A glutamate on a short helical stretch is the most distinctive residue of this site on the Paenibacillus antibiotic biosynthesis monooxygenase. It lies between a hydrophobic helical face and an acidic strand, and the starting nanobody (VHH) reaches all three.

Target sequence: MFVKVYHYQIQPDRIEEYLDIQKKSAEIYASYIDFHSFCINSNQDKSKWIEISKYKDENEYRRSINLINDNTELKQLFKEFSSLLVNGETDLVEEEYTMKFNFNDMALN

Starting nanobody: EVQLVESGGGLVQPGGSLRLSCAASGFFIDFVTAIGWVRRAPGKGEELVARIILLFDTTYYADSVKGRFTISADISKNTAYLQMNSLRVEDTAVYYCARELRNHETREPSYIWGQGTLVTVSS

In silico complex, binder last:
Amino acid sequence: MFVKVYHYQIQPDRIEEYLDIQKKSAEIYASYIDFHSFCINSNQDKSKWIEISKYKDENEYRRSINLINDNTELKQLFKEFSSLLVNGETDLVEEEYTMKFNFNDMALN
Amino acid sequence: EVQLVESGGGLVQPGGSLRLSCAASGFFIDFVTAIGWVRRAPGKGEELVARIILLFDTTYYADSVKGRFTISADISKNTAYLQMNSLRVEDTAVYYCARELRNHETREPSYIWGQGTLVTVSS
């Protein structure tokens, strides 16, 4: 299972725009790819967010980024998203992980 | 292992063209990834030649290469490119592909470098 992690800061007075963008994006992605995503907000700094997306494998991740390139609505949503960043384009930090254990799938569900 | 592997260097006459490629492995070029080209000429320091971030559709070019060089990236091929046209003797250097990373807490930059590819422009 392939995991993508994004760290970014959203202008605090534009959080509702951010949530609306994320809702619209998720609806589009749900038609095409098998992934699970959630966004978490820091209790210590309300501008700070972490977005975590889990993909079946690397191929599904590649399909998701190619979908953005091929989808005008997603491309527009990503441009709108970028306008919400506190520090602009350098504010978004991305990392890649491989899931080694998922205890929720094994015991806690 | 995270790697950037450059190719496409060689010997070319002044006024000629070359296309450099930078193949990424161990990570994926995303639309938020910052990729650039840096060159080192003999007896000179490093010069940032070009840089791109796909999401923002933004490019940077050094004044010395504006209008002659074009940076691009192809997400589907996990590869960045530098098209070099109207080459001059002064463009002779080792060209390195670089990925800019930032620490998620401090936001301080760090870089992953390729091995470099030699471009020689001479008669």

All structures and binding effects here are computed rather than measured. Numbering is sequential along each chain and follows no antibody scheme.

That glutamate, target Glu89, faces the binder's CDR2. CDR1 lies along target Tyr61, Ile65 and Ile68, while CDR3 reaches target Val93 and Glu94.

## Trial 1: F31P/N103D

Phe31 in CDR1 rests against target Ile68 and Phe78, and Asn103 in CDR3 grazes target Val93. With both edits, the binder is predicted to outperform the start, so they carry forward. Pro31 keeps only Ile68, and Asp103 stays peripheral. Proline may stiffen the loop, but this trial cannot separate the edits.

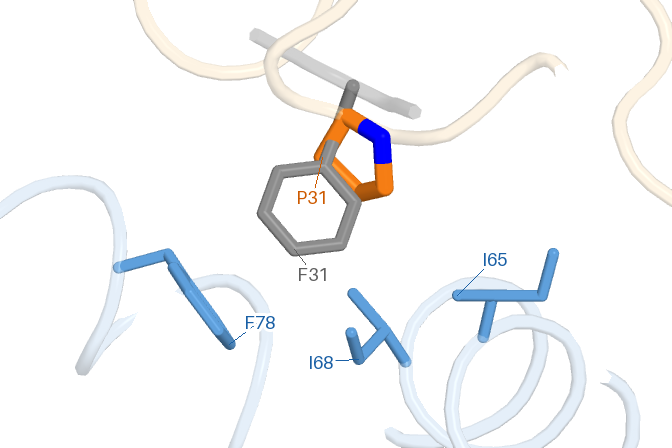
F31P, with the old side chain gray, the new one orange, and target Ile65, Ile68 and Phe78 blue. In every panel, a dashed line is a polar contact in that particular model; the discussion ignores those that don't recur across predictions.

## Trial 2: R102H

Arg102 in CDR3 leans on target Thr90. The variant shows a loss of predicted affinity and is dropped. His102 still touches Thr90, so the contacts don't explain the loss.

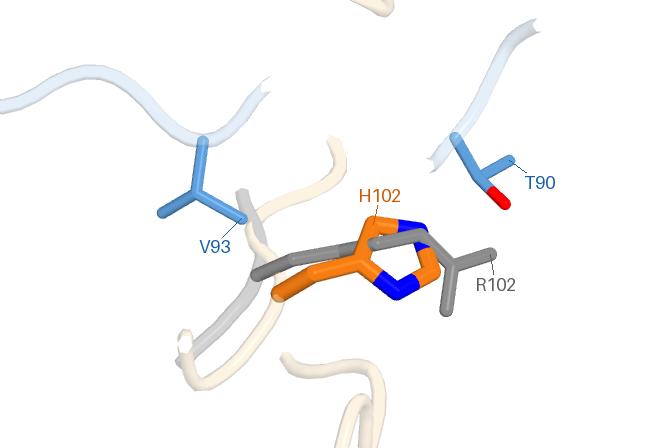
R102H beside target Thr90 and Val93.

## Trial 3: I29R

Ile29 in CDR1 only brushes target Ile65. Introducing arginine impairs modelled binding, so isoleucine stays. Arg29 cannot be placed reliably. Perhaps isoleucine supports the loop from within, a job that suits a charged side chain poorly.

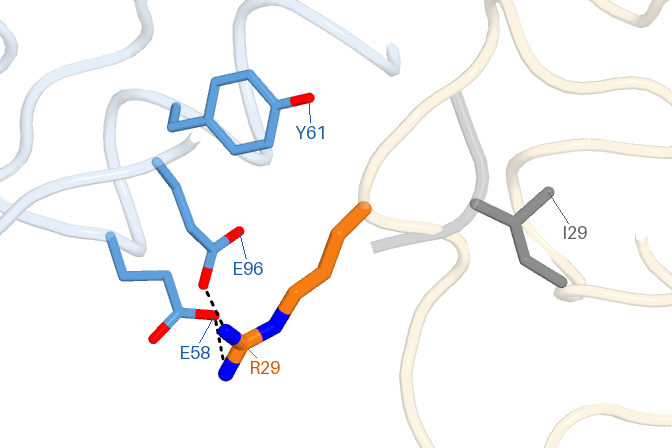
I29R with target Glu58, Tyr61 and Glu96.

## Trial 4: F28H/I53N/F56K

Phe28 in CDR1 sits against target Phe2, Glu58, Tyr61 and Arg62. In CDR2, Ile53 touches target Glu89, and Phe56 covers target Ser82, Leu85, Glu89 and Leu92. This variant is expected to bind less tightly than the best design so far. Its contacts are uncertain, but making three hydrophobic residues polar plausibly costs packing.

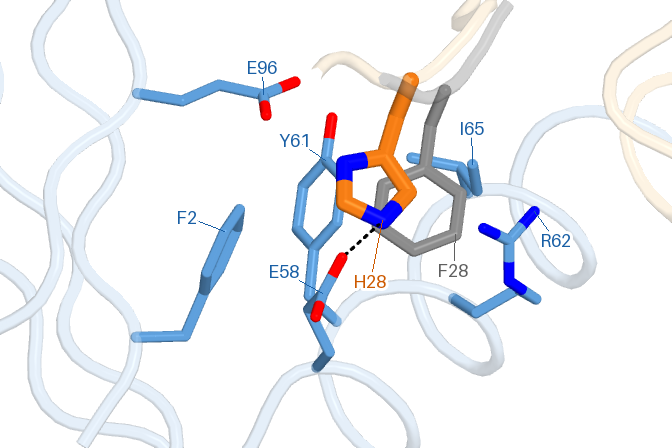
F28H among target Phe2, Glu58, Tyr61 and Arg62.

## Trial 5: P31A/F56L/R102F

Binder Pro31 touches target Ile68, binder Phe56 the patch around target Leu85, and binder Arg102 target Thr90. After these edits, the best design so far remains by far the better predicted binder. No dependable pose emerges. A looser CDR1, a smaller CDR2 side chain or the lost charge could each contribute.

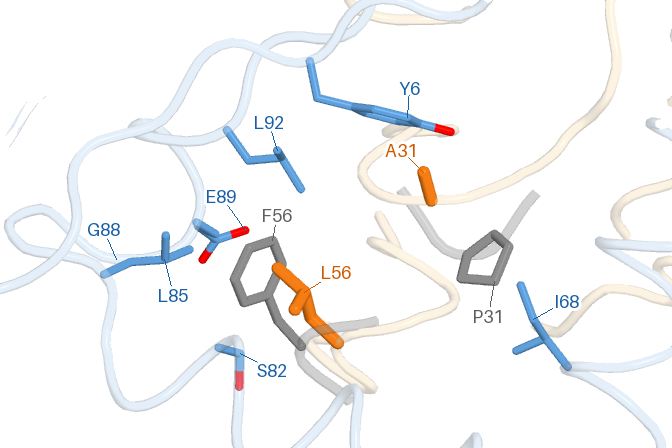
F56L and P31A laid onto the earlier design's pose, near target Ile68, Leu85 and Leu92.

## Trial 6: R102W

Binder Arg102, next to target Thr90, becomes tryptophan. The result is a large loss of predicted affinity. The new contacts are unresolved, but since histidine also loses, this position may prefer a flexible, positive side chain to a ring.

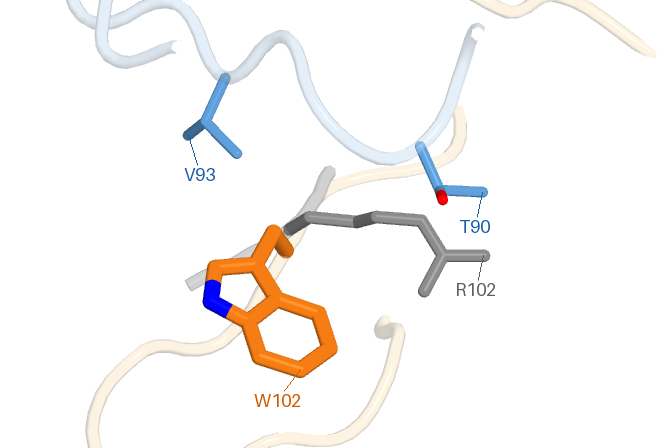
R102W laid onto the earlier design's pose, near target Thr90 and Val93.

## Trial 7: D30N/I53Y/F56L

Asp30 in CDR1 forms a salt bridge with target Lys4, hydrogen-bonds to Tyr61 and touches Ile65, close to the acidic Glu94 and Glu96. Binder Ile53 and Phe56 both meet target Glu89. Together the edits weaken computed binding and are discarded. With no trustworthy pose, I can't assign the loss to any one of them.

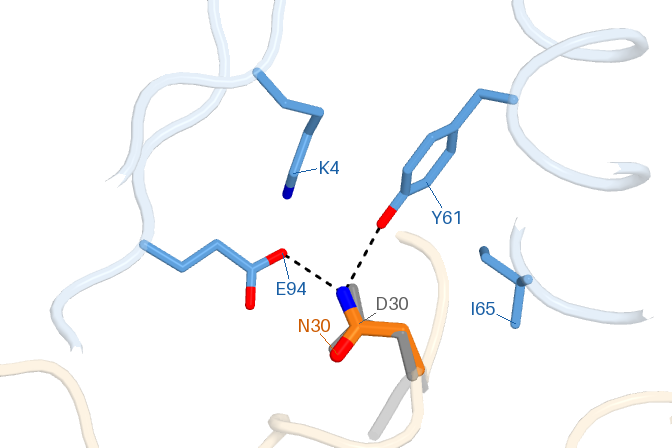
D30N with target Lys4, Tyr61, Ile65 and Glu94.

## Trial 8: F27Y/F56L/R102T

Phe27 in CDR1 skims target Glu96, while binder Phe56 and Arg102 rest on the target's Leu85 patch and Thr90, respectively. This binder is expected to hold the target far less tightly than the best design so far. Its placement is unclear. As in trial 5, both the ring at 56 and the arginine at 102 are gone, and either may matter.

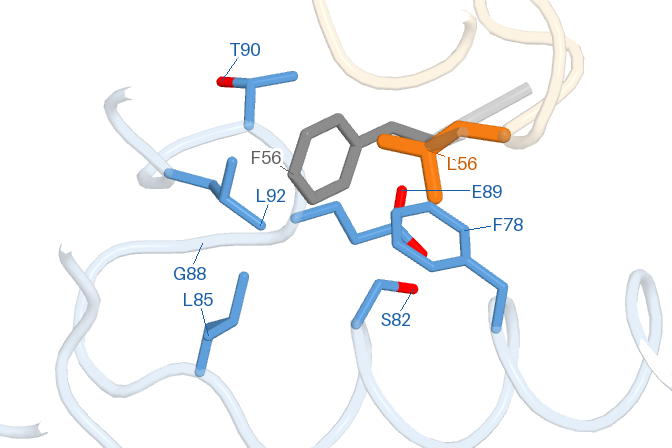
F56L among target Phe78, Ser82, Leu85, Glu89 and Leu92.

## Trial 9: R51N

Arg51 in CDR2 forms a salt bridge with target Glu89. If it becomes asparagine, the best design so far is still the better predicted binder. The new geometry is uncertain, but a short neutral amide cannot replace the charge pair, which probably explains the loss.

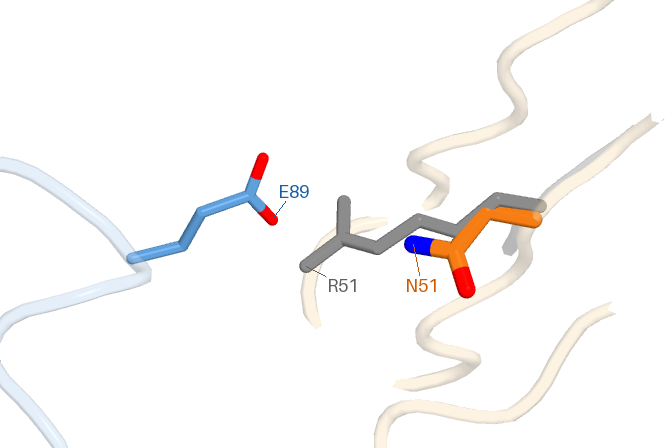
R51N beside target Glu89.

## Trial 10: I53R

Binder Ile53 offers target Glu89 only a nonpolar surface. Arginine brings a gain in predicted affinity and carries forward. Arg53 hydrogen-bonds to the backbone of target Glu89 and Leu92, likely anchoring CDR2 on carbonyls that isoleucine's side chain cannot satisfy. Binder Arg99 also gains a salt bridge to target Glu96, though it nears the target's positive Lys4, and binder Arg107 adds a hydrogen bond to the target's Thr90 backbone.

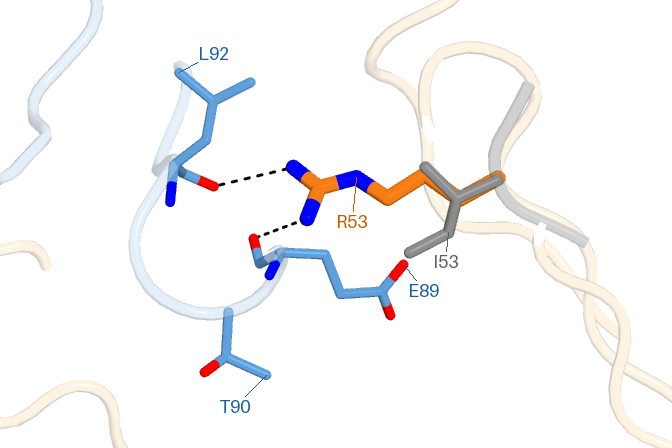
I53R with target Glu89, Thr90 and Leu92.

## Trial 11: D30H/L55V

Binder Asp30 pairs with target Lys4 but sits near Glu94 and Glu96, and Leu55 in CDR2 touches target Phe78. These edits improve modelled binding, and both are kept. His30 hydrogen-bonds to target Tyr6 and rests on Tyr61 and Ile65. Binder Val55 retains Phe78, and binder Arg53 gains a salt bridge to target Glu89. Relieving charge repulsion may outweigh losing the Lys4 pair, though neither edit is tested alone.

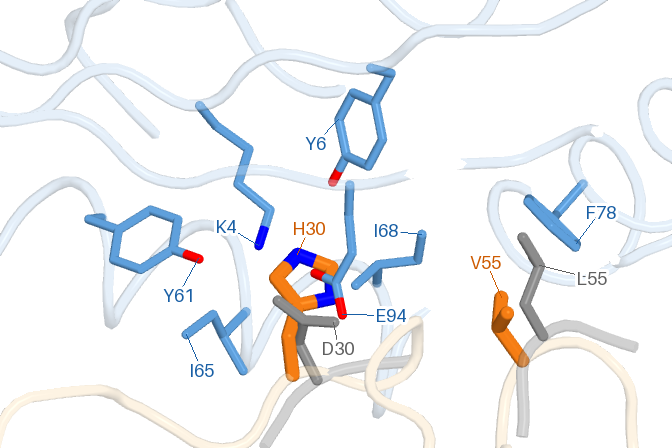
D30H and L55V with target Lys4, Tyr6, Tyr61, Ile65 and Phe78.

## Trial 12: T58S

Thr58 in CDR2 hydrogen-bonds to target Glu89. The serine variant is expected to bind about as tightly as the best design so far, which stays unchanged. Ser58 makes the same bond, suggesting that threonine's methyl group adds little.

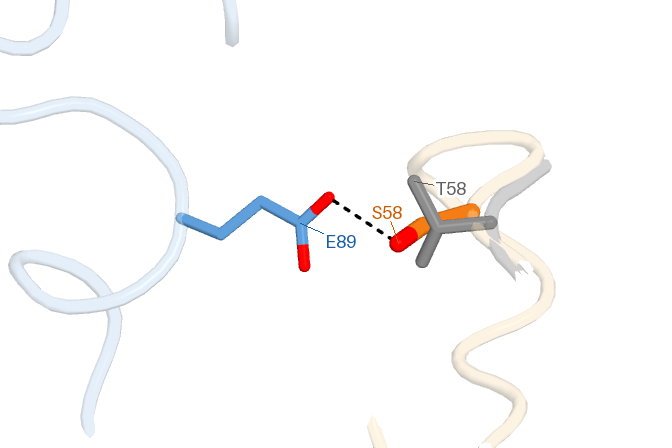
T58S beside target Glu89.

## Trial 13: F28W/T33N/R107L

Binder Phe28 lies on target Glu58, Tyr61, Arg62 and Ile65, and Thr33 in CDR1 just reaches target Glu94. Arg107 in CDR3 hydrogen-bonds to the backbone of target Thr90 and Asp91 and touches Val93. With these edits, predicted binding falls far behind the best design so far.

Trp28 and Asn33 add hydrogen bonds to target Glu58 and Glu94. However, Leu107 merely rests on target Asn87 and Asp91, and binder Arg51 and Arg53 lose their salt bridges to Glu89. The new bonds apparently cannot make up for those arginine contacts.

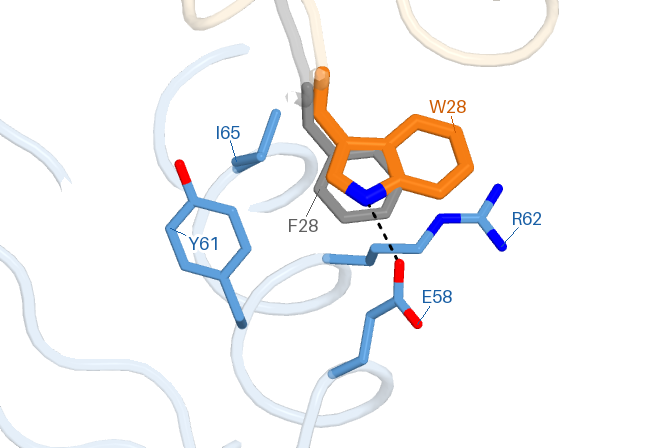
F28W against target Glu58, Tyr61, Arg62 and Ile65.

## Trial 14: P31F

Binder Pro31, now touching target Ile68 and Asn69, reverts to phenylalanine. Predicted affinity drops sharply, so proline stays. The ring has no reliable placement, but this single edit supports a role for proline in trial 1, perhaps through its compactness or rigidity.

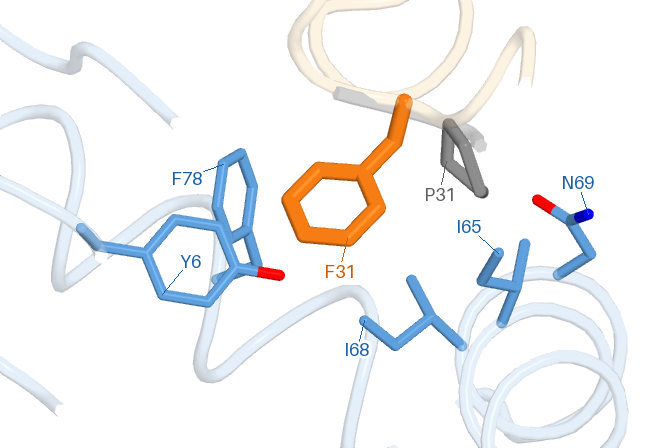
P31F with target Ile65, Ile68, Asn69 and Phe78.

## Trial 15: L54K/V55L/T58S

In CDR2, Leu54 has no lasting target contact, Val55 touches target Phe78, and Thr58 bonds to target Glu89. The combination improves computed binding and carries forward. Lys54 hydrogen-bonds to target Asn69, Leu55 spans target Ile68, Lys75 and Phe78, and Ser58 keeps its bond. Since T58S alone is roughly neutral, the gain probably comes from lysine's new bond, leucine's longer reach, or both.

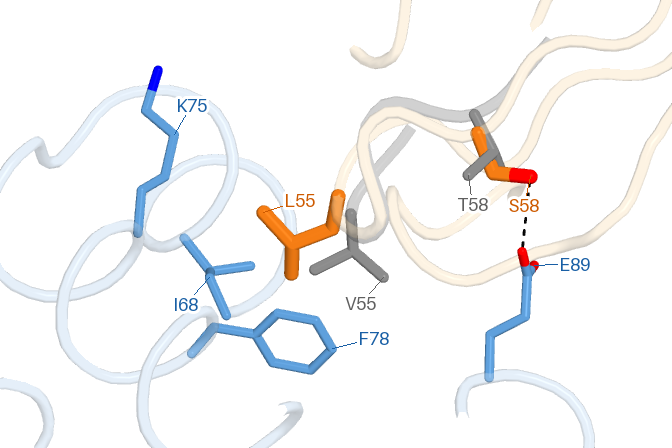
V55L and T58S with target Ile68, Lys75, Phe78 and Glu89.

## Trial 16: H30F/R99N

Binder His30 bonds to target Tyr6 and touches Ile65, while Arg99 in CDR3 pairs with target Glu94 and Glu96. This variant is expected to bind far more weakly than the best design so far. Neither new residue keeps a stable contact, and binder Pro31 leaves target Ile68 and Asn69. Losing both polar anchors is the likely cause, in unknown shares.

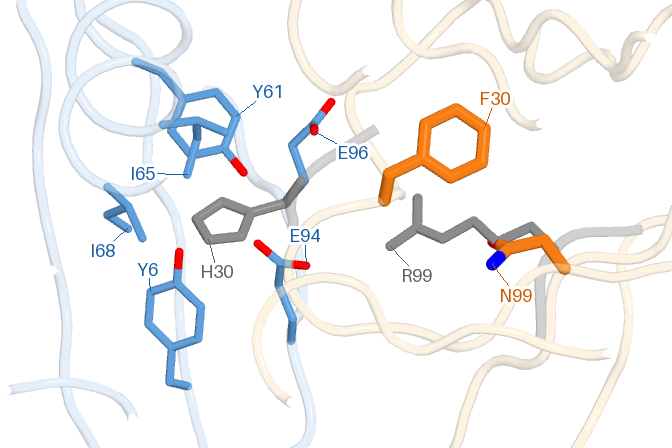
H30F and R99N with target Tyr6, Ile65, Glu94 and Glu96.

## Trial 17: R53V/F56L/H104Y

Binder Arg53 holds target Glu89 and the Leu92 backbone, binder Phe56 covers target Phe78 and the Leu85 patch, and His104 in CDR3 touches target His7. These edits leave the best design so far well ahead, with much stronger predicted binding. Val53 disengages and Leu56 keeps only target Phe78 and Glu89, although Tyr104 adds target Val93. The weakened CDR2 contacts seem the likeliest explanation.

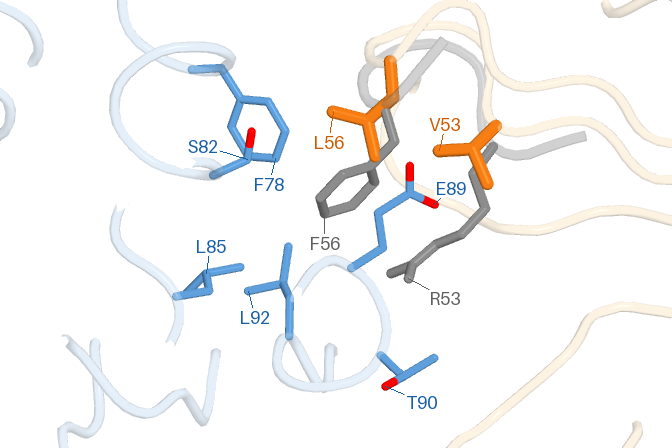
F56L and R53V with target Phe78, Leu85, Glu89 and Leu92.

## What this target wants

The best design overall comes from trial 15 and is predicted to bind far better than the start. It carries D30H/F31P/I53R/L54K/T58S/N103D.

Final sequence: EVQLVESGGGLVQPGGSLRLSCAASGFFIHPVTAIGWVRRAPGKGEELVARIRKLFDSTYYADSVKGRFTISADISKNTAYLQMNSLRVEDTAVYYCARELRDHETREPSYIWGQGTLVTVSS

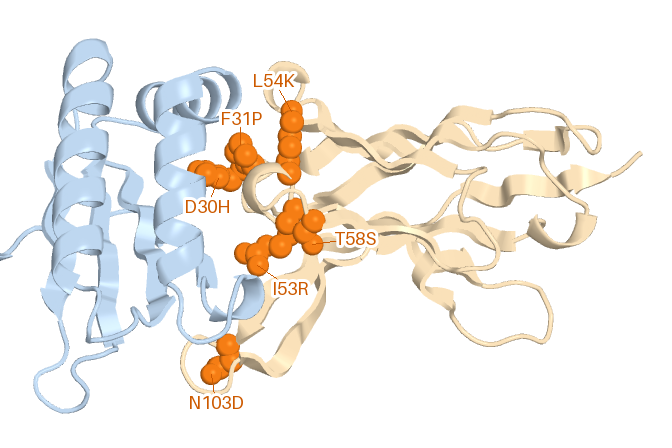
The final complex, with the target pale blue, the binder pale orange, and side chains that differ from the start as orange spheres.

The predictions favor arginines along the target's acidic stretch: binder 51 and 53 at Glu89, 99 at Glu94 and Glu96, and 107 at the Thr90 and Asp91 backbone. Single edits support arginine at 51, 53 and 102, while the evidence for 99 and 107 comes from combinations. Either serine or threonine supplies the hydroxyl at binder 58.

On the helical face, they favor proline at binder 31. With less certainty, they also favor phenylalanine at 28 and 56, leucine at 55, histidine at 30 for target Tyr6, and lysine at 54 for target Asn69.

They argue against rings at binder 102, arginine at 29 and phenylalanine at 31. Every variant that replaces Phe56 also loses predicted affinity, though always alongside other edits. Be wary, too, of adding hydrogen bonds elsewhere at the expense of the arginine network around target Glu89.